Target, the energy transducer TonB from Capnocytophaga (residues unprefixed): MKKYILILLTLLFVGFSYAQTEDKKEKTLEELIPPQFKECENINIPENKRFVCFKERLDKHVRDTFKYPEKAIKKKIVGRVDITFCINTDGTITTISVKAPHKLLENEAKRIIESLPTLIPAKDKDGKPTEVAITYPINFYLL

Starting antibody Fv (heavy chain H: and light chain L:, each numbered sequentially): VH: QVQLQQSGTELVMPGASVKMSCKASGYVFSFYYMHWVKQRPGQGLEWIGSIEPDGFFVSHNEKFKGKATLTVDESSSTAYMQLSSLTSEDSAVYFCSRSSLFQPFMAYWGQGTSVTVSS VL: DIVLTQSPAILSVSPGERVSFSCRASQNVKFFFHWYQQRTNESPRLIIKYISKLVSGIPSRFSGSGSGTDFTLSINSVESEDIADYYCQQSLESPYTFGGGTKLELK

Co-folded model of the target and the binder:
């Protein structure tokens, strides 16, 4: 029996936007309403809970979709892949850059990210959909 | 009001280590990466690395792997950078800066920490 | 690593003149390209994000243009407060990199 291990998502942070931190909307130079998964859309969810929801759903997608390439197992190819993807104004996903130690790992990382469902896009200060990008690391380990 | 308050000037001996701080206020710390940038006279700006708000993930410029160690104390909204095995090449101003998790540009900057390694 | 090459190293101008700063990337950086201003003894300040988006609070005399590998920052009428070093930066991939800078000075 083959043993595979899906390893460590870089967006694993237990960061919480504290309920005590913002009574008012701060205007920042980023000027952004963050993107979301449709499952995270809820009128009464505090902003910090939406971010945690986004991260948990992204991490879950990667875990559920991950498949260690058979040739990479055979050749014992391991390493970290950094994948940068854009969430477009229509919520679709475009891979922008993949930095990987091997093409086999690069291809799997692209497949995982490109299989994301259409997301709720980010919006700028005027409520207009805007592009954003996320860099996501995927560690490929073998037991 | 977003502020990044950095620790004061360091005058240190070669071979020593220094740990500098960047205290964040006026925003939700857990929504942003903290970056560190080196500036030597005549060489411009050089990205050292970034750290997630919970300290779990660190991204390094390979040039600084082993030189710079990035950490955070989320409870105090403070990021740290330790420089080890100091040489004269490490004499510089070091900035912390913030980027959104979703927008990879550095919108807010600390005032800088000057490090001078005596020869 | 993605190399950003800024030119010229120094721009000398009179107040009211139009100036342009050039930055060339060693590979396509798509939209992940930004400009910073740094006055003497100050921290860098973001002025243009995503090639051409002016940051809130930056005067409208500043503009950015370009695509792919060739980028330009312009000031259509230089004022004395614009005297600074200007840096381009890419954030397409790690490590993030800056150009070498262009110094704007008065004649």
């Amino acid at each position: 029996m083959k043993k595979y291990i899906l390893i460590l998502l870089t967006l694993l942070f237990v960061g919480f936007s504290y309920a005590q931190t913002e009574d008012k909307k701060e205007k920042t130079l980023e000027e952004l309403i963050p993107p979301q998964f449709k499952e995270c859309e809820n009128i009464n969810i505090p902003e910090n809970k939406r971010f945690v929801c986004f991260k948990e759903r992204l991490d879950k997608h990667v875990r559920d979709t991950f498949k260690y390439p058979e040739k990479a197992i055979k050749k014992k190819i391991v390493g970290r892949v950094d994948i940068t993807f854009c969430i477009n104004t229509d919520g679709t996903i475009t891979t922008i850059s993949v930095k990987a130690p091997h093409k086999l790992l690069e291809n799997e990382a692209k497949r995982i990210i490109e299989s994301l469902p259409t997301l709720i896009p980010a919006k700028d200060k005027d409520g207009k959909p805007t592009e954003v990008a996320i860099t996501y690391p995927i560690n490929f380990y073998l037991l | 009001q977003v502020q990044l308050q950095q620790s004061g000037t360091e005058l240190v001996m070669p071979g020593a280590s220094v740990k500098m701080s960047c205290k964040a206020s006026g925003y939700v710390f857990s929504f942003y990466y903290m970056h560190w940038v080196k500036q030597r006279p005549g060489q411009g700006l050089e990205w050292i690395g970034s750290i997630e708000p919970d300290g779990f993930f660190v991204s390094h410029n390979e040039k600084f792997k082993g030189k710079a160690t990035l950490t955070v104390d989320e409870s105090s909204s403070t990021a740290y950078m330790q420089l080890s095995s100091l040489t004269s090449e490490d004499s510089a101003v070091y900035f912390c800066s913030r980027s959104s998790l979703f927008q990879p540009f550095m919108a807010y900057w600390g005032q800088g920490t000057s490090v001078t390694v005596s020869s | 690593d993605i190399v950003l090459t800024q030119s010229p190293a120094i721009l000398s101008v009179s107040p009211g003149e139009r100036v342009s700063f050039s930055c060339r990337a060693s590979q396509n950086v798509k939209f992940f390209f930004h400009w910073y201003q740094q006055r003497t003894n100050e921290s860098p300040r973001l002025i243009i994000k995503y090639i051409s988006k002016l940051v809130s609070g930056i005067p409208s005399r500043f503009s950015g243009s370009g695509s792919g590998t060739d980028f330009t920052l312009s000031i259509n009428s230089v004022e004395s407060e614009d005297i600074a070093d200007y840096y381009c930066q890419q954030s397409l991939e790690s490590p993030y990199t800056f150009g070498g800078g262009t110094k704007l000075e008065l004649k």

All structures and binding outcomes here are computer predictions rather than measurements.

## Round 1: H:104 and L:31

Is a variant with P to L at position H:104 and F to K at position L:31 worth pursuing? Yes, it is predicted to bind far better, and it becomes the baseline.

In CDR-L1, L:F31 simply rests against the target's E131. Lysine keeps that contact and adds hydrogen bonds to T130 and the E131 backbone, a plausible fit for a polar, acidic patch. In CDR-H3, H:P104 grazes A133, while leucine finds no lasting partner. The pose shifts, bringing H:S100 against E30 and H:F105 against L29. Neither change can take the credit alone.

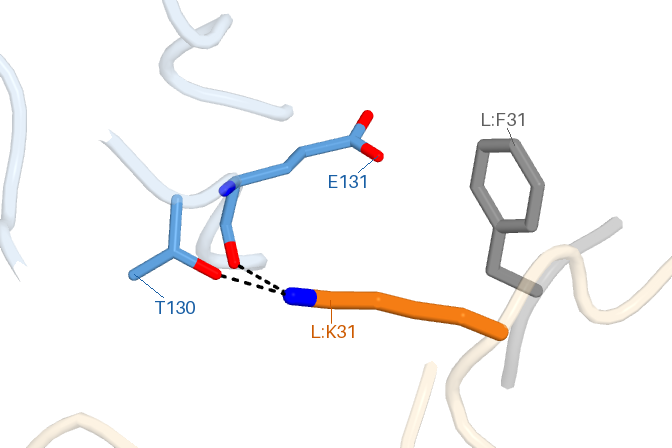
F to K at position L:31 beside T130 and E131, with the old side chain gray, the new one orange and target residues blue. Dashes in these pictures mark polar contacts in a single prediction; the text follows the consensus of the predictions, so the two can differ.

## Round 2: H:105 and L:31

Would F to S at position H:105 and K to F at position L:31 make the antibody bind any differently? Yes, far more weakly in the prediction, so the baseline stays.

H:F105 in CDR-H3 lies against L29 and E30, whereas the small serine hardly reaches E30. Phenylalanine at L:31 gives up the hydrogen bonds to T130 and E131. The pose also moves, and L:K30 loses its salt bridge with E131. Both lost packing and lost polar contacts may contribute.

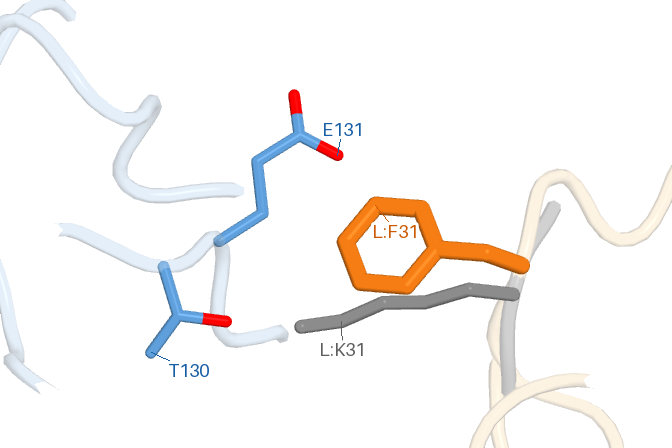
K to F at position L:31, with target T130 and E131.

## Round 3: H:34, H:101 and L:30

Is it true that M to I at position H:34, L to F at position H:101 and K to H at position L:30 leave binding unaffected? No, predicted binding drops, and none is kept.

L:K30 in CDR-L1 touches C86 and pairs with E131. Histidine, shorter and mostly neutral, only brushes I96. In CDR-H3, H:L101 contacts F51, but phenylalanine makes no stable contact in this shifted pose. Neither residue at H:34, in CDR-H1, engages the target.

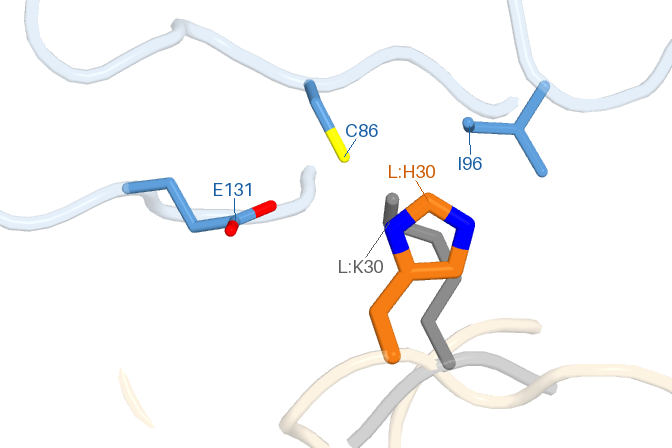
K to H at position L:30, with target C86, I96 and E131.

## Round 4: H:31 and H:58

Is the effect of F to T at position H:31 and V to E at position H:58 positive, negative or null? About null for computed affinity, so the baseline stands.

Threonine meets N48 from CDR-H1 just as phenylalanine does, suggesting that this contact needs no ring. In CDR-H2, glutamate only skims R80, like valine before it, and forms no salt bridge despite the opposite charges.

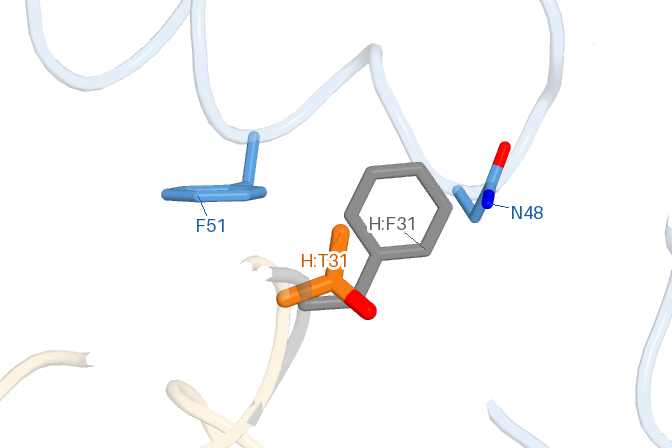
F to T at position H:31 near target N48 and F51, with the old binder laid onto the new pose.

## Round 5: H:101 and H:105

Is a variant with L to I at position H:101 and F to L at position H:105 better than the baseline, worse or the same? Its modelled binding is far worse, and it is set aside.

Isoleucine preserves the contact with F51. Leucine at H:105, however, loses L29 and scarcely reaches E30, and as the pose shifts, H:S100, H:Q103 and H:A107 lose contacts with E30 too. Together with round 2, this suggests that the H:F105 ring helps seat CDR-H3, although neither round tests it alone.

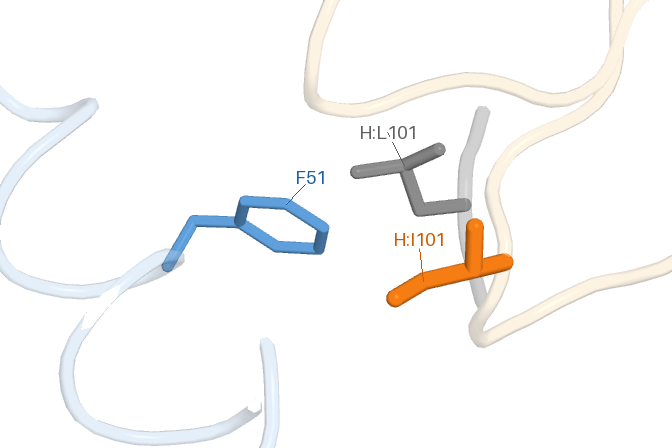
L to I at position H:101, with target F51.

## Round 6: H:54, H:57 and H:101

After D to Y at position H:54, F to D at position H:57 and L to F at position H:101, does binding go down? No, it is predicted to rise, and all three changes enter the baseline.

In CDR-H2, H:D54 has no regular partner, while tyrosine lies along V52, K55 and E56 on a target helix and hydrogen bonds to E56. Aspartate at H:57 retains the P137 contact and adds a salt bridge with R80. Where H:L101 reaches only F51, phenylalanine nestles among F51, F54, K55, L58 and I134, a largely hydrophobic pocket.

The same phenylalanine finds no partner in round 3, so its fit probably depends on the accompanying changes and the shifted pose.

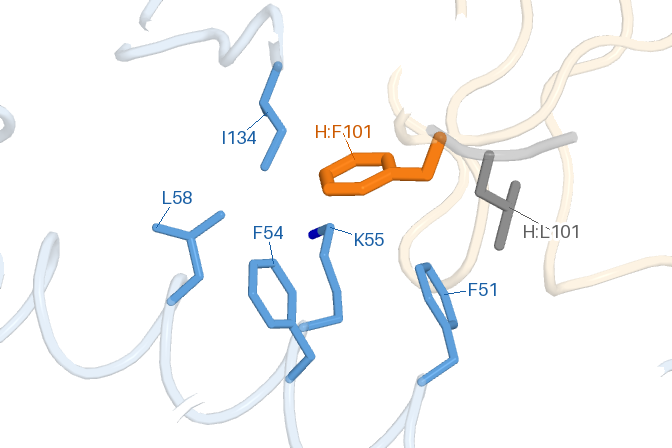
L to F at position H:101, with target F51, F54, K55, L58 and I134.

## Round 7: H:58 and H:99

Are V to A at position H:58 and S to I at position H:99 worth pursuing? No, the variant is expected to bind worse, and the baseline holds.

H:58 stays at the fringe of R80, and H:99 in CDR-H3 loses only a faint touch on E30. These contacts explain little. The cost may be indirect, since packing is lost between H:E52 and K55, H:P53 and F51, and H:Y54 and V52.

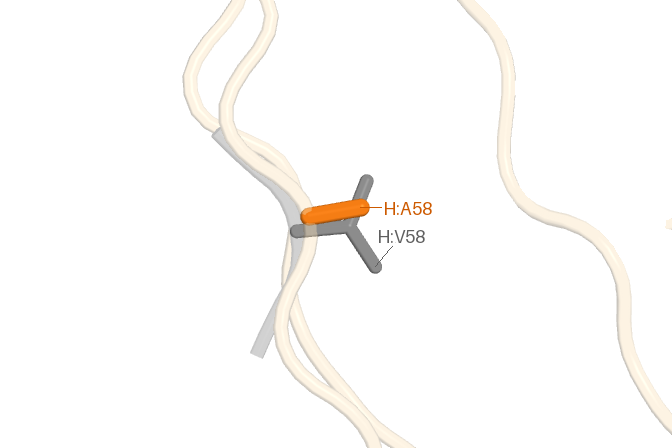
V to A at position H:58, with no target residue close enough to draw.

## Round 8: H:107 and L:92

Would A to L at position H:107 and L to E at position L:92 alter binding? Yes, it is predicted to be far weaker, and both are dropped.

In the baseline, H:A107 in CDR-H3 touches L29, while L:L92 in CDR-L3 sits against I96 and hydrogen bonds through its backbone to T84. The variant cannot be placed reliably on the target, so its contacts are unknown. A charge beside hydrophobic I96 could be costly, but that is conjecture.

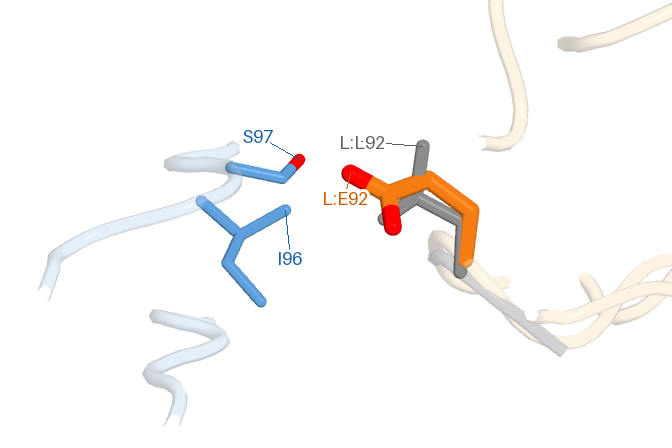
L to E at position L:92 near target I96 and S97, with the variant laid onto the earlier design's pose.

## Round 9: H:107 and L:49

Is binding unaffected by A to Y at position H:107 and K to R at position L:49? No, computed binding falls, so the baseline remains.

Tyrosine touches L29 as alanine does. The framework residue L:K49 hydrogen bonds to the L29 backbone and forms a salt bridge with E31, whereas arginine merely leans on L29. The charge is conserved, but arginine's broader tip may not suit the geometry. Some heavy-chain packing on F51, K55 and E56 also disappears.

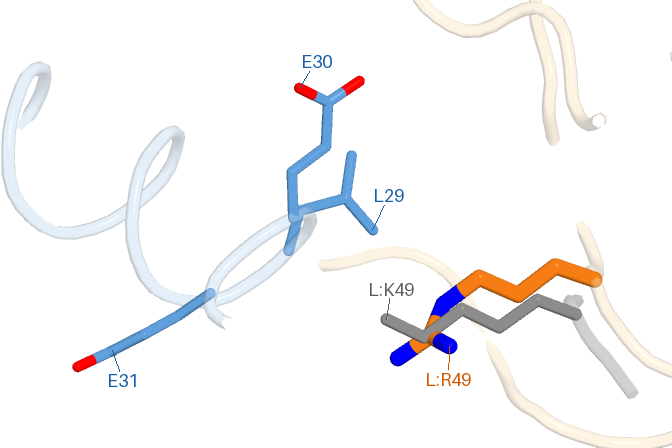
K to R at position L:49, with target L29, E30 and E31.

## Round 10: H:101 and L:96

Do F to W at position H:101 and Y to F at position L:96 have a positive, negative or null effect? Negative for predicted affinity, and neither is carried forward.

Tryptophan reaches the same pocket residues as phenylalanine, and L:96 in CDR-L3 only grazes T135 either way. Elsewhere, contacts are traded: H:E52 and H:Y54 lose packing on the helix, while L:F32 leaves I96 for C86 and E131. The larger ring may disturb its neighbors, but the contacts do not settle the cause.

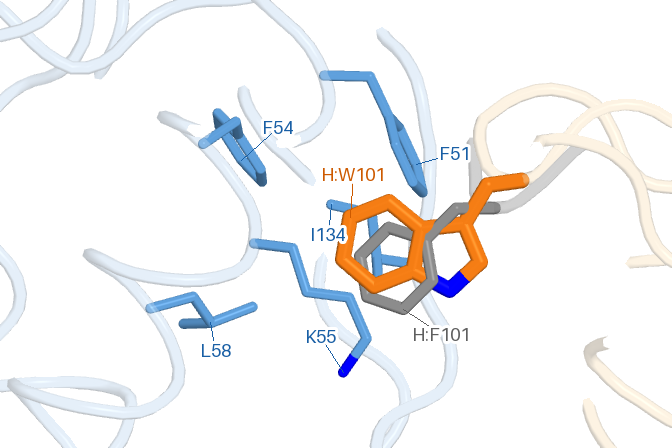
F to W at position H:101, with target F51, F54, K55, L58 and I134.

## Round 11: H:52 and H:55

With E to F at position H:52 and G to D at position H:55, is binding better, worse or the same? Better, as modelled, and this variant becomes the baseline.

Both positions lie in CDR-H2. H:E52 forms a salt bridge with K55, whereas phenylalanine lies against both K55 and F51. Aspartate at H:55 takes over the salt bridge from a spot where glycine has no steady contact. The pair seems to add aromatic packing while preserving the charge pairing, outweighing some packing lost by H:P53 and H:Y54.

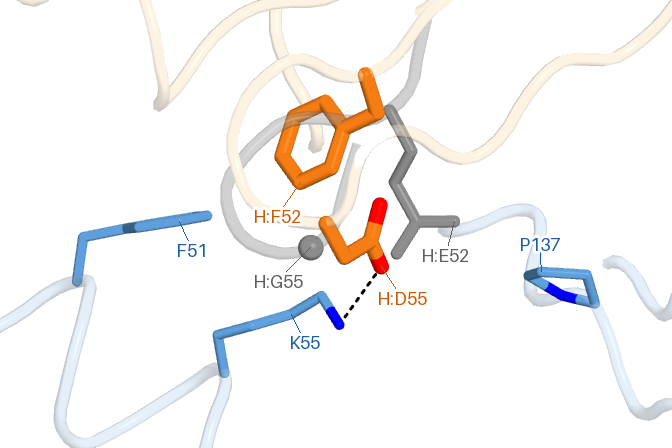
E to F at position H:52 and G to D at position H:55, with target F51, K55 and P137.

## Round 12: H:31, H:57 and L:31

Does binding fall after F to N at position H:31, D to T at position H:57 and K to F at position L:31? No, it is predicted to stay about level, and the baseline is retained.

Asparagine keeps F51 but loses N48 and V52. Threonine keeps P137 but gives up the R80 salt bridge, perhaps offset by a new hydrogen bond from H:S59 to R80. Phenylalanine at L:31 loses the backbone hydrogen bond and most contact with E131, which suggests that lysine is not essential in this setting.

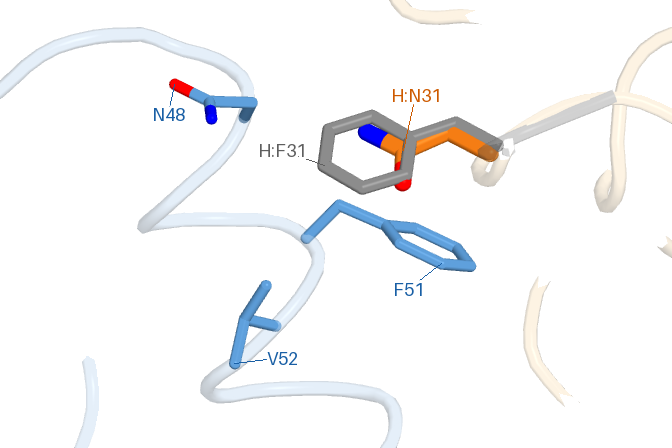
F to N at position H:31, with target N48, F51 and V52.

## Round 13: L:94 and L:95

Are S to R at position L:94 and P to S at position L:95 worth taking further? Not for predicted binding, which is essentially unchanged, so neither is adopted.

In CDR-L3, the hydrogen bond from L:94 to K99 survives, as it uses the binder's backbone. Arginine gains contact with T135 but puts a positive charge near R80, and these effects may cancel. L:95 only brushes K99 in either form.

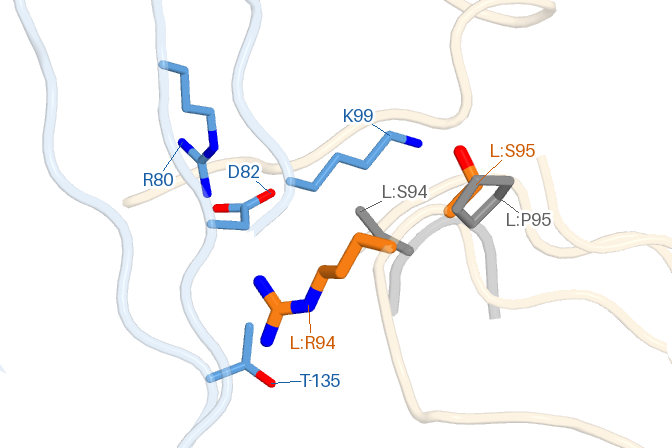
S to R at position L:94 and P to S at position L:95, with target R80, D82, K99 and T135.

## Round 14: H:58 and H:101

Would V to E at position H:58 and F to Y at position H:101 make the antibody bind differently? No, its expected binding is much the same, and the baseline stays.

H:58 now hydrogen bonds to R80 through its backbone, with either side chain. Tyrosine at H:101 keeps F51, K55 and I134 but loses F54 and L58. Its hydroxyl may be less suited to the hydrophobic pocket, though no clear cost appears.

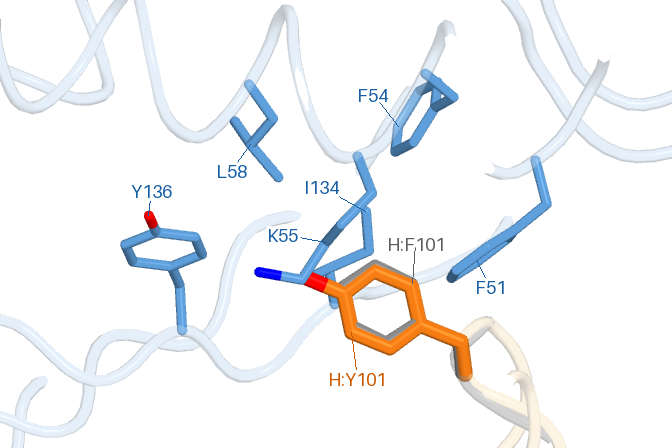
F to Y at position H:101, with target F51, F54, K55, L58, I134 and Y136.

## What the predictions favor

The best design carries the changes from rounds 1, 6 and 11 and is predicted to bind far better than the start, with a confidently modelled interface: VH: QVQLQQSGTELVMPGASVKMSCKASGYVFSFYYMHWVKQRPGQGLEWIGSIFPYDFDVSHNEKFKGKATLTVDESSSTAYMQLSSLTSEDSAVYFCSRSSFFQLFMAYWGQGTSVTVSS VL: DIVLTQSPAILSVSPGERVSFSCRASQNVKKFFHWYQQRTNESPRLIIKYISKLVSGIPSRFSGSGSGTDFTLSINSVESEDIADYYCQQSLESPYTFGGGTKLELK

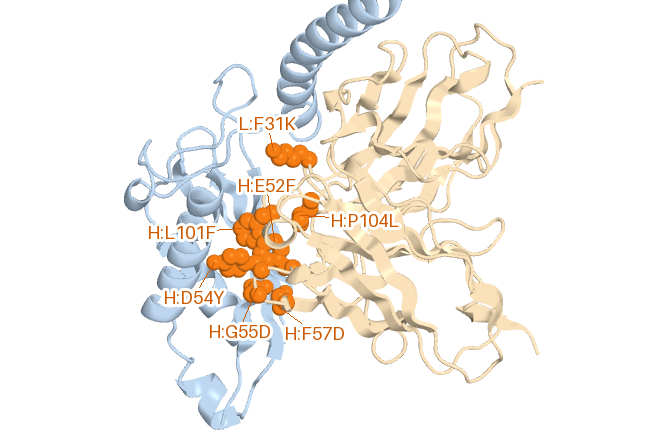
The final complex, with the target pale blue, the binder pale orange and side chains that differ from the start as orange spheres.

The predictions favor aromatic side chains on the hydrophobic surface around F51, F54 and I134, supplied by H:F101, the unchanged H:F102 and H:F52. Around them, H:Y54 hydrogen bonds to E56, H:D55 pairs with K55 and H:D57 pairs with R80, though that last pairing appears replaceable.

At the L29 and E30 loop, the favored design keeps positively charged H:R98 and L:K49. It also retains H:F105, whose replacements accompany large predicted losses even though it is not among the final contacts. Along the target's strands, it places hydrophobic L:L92 and L:F32 against I96, and L:K31 beside E131.

Changes to avoid, each tested only in combination, include smaller residues at H:105, tryptophan at H:101, isoleucine at H:99, histidine at L:30, arginine at L:49 and glutamate at L:92. Positions H:31, L:94 and L:95 appear more tolerant.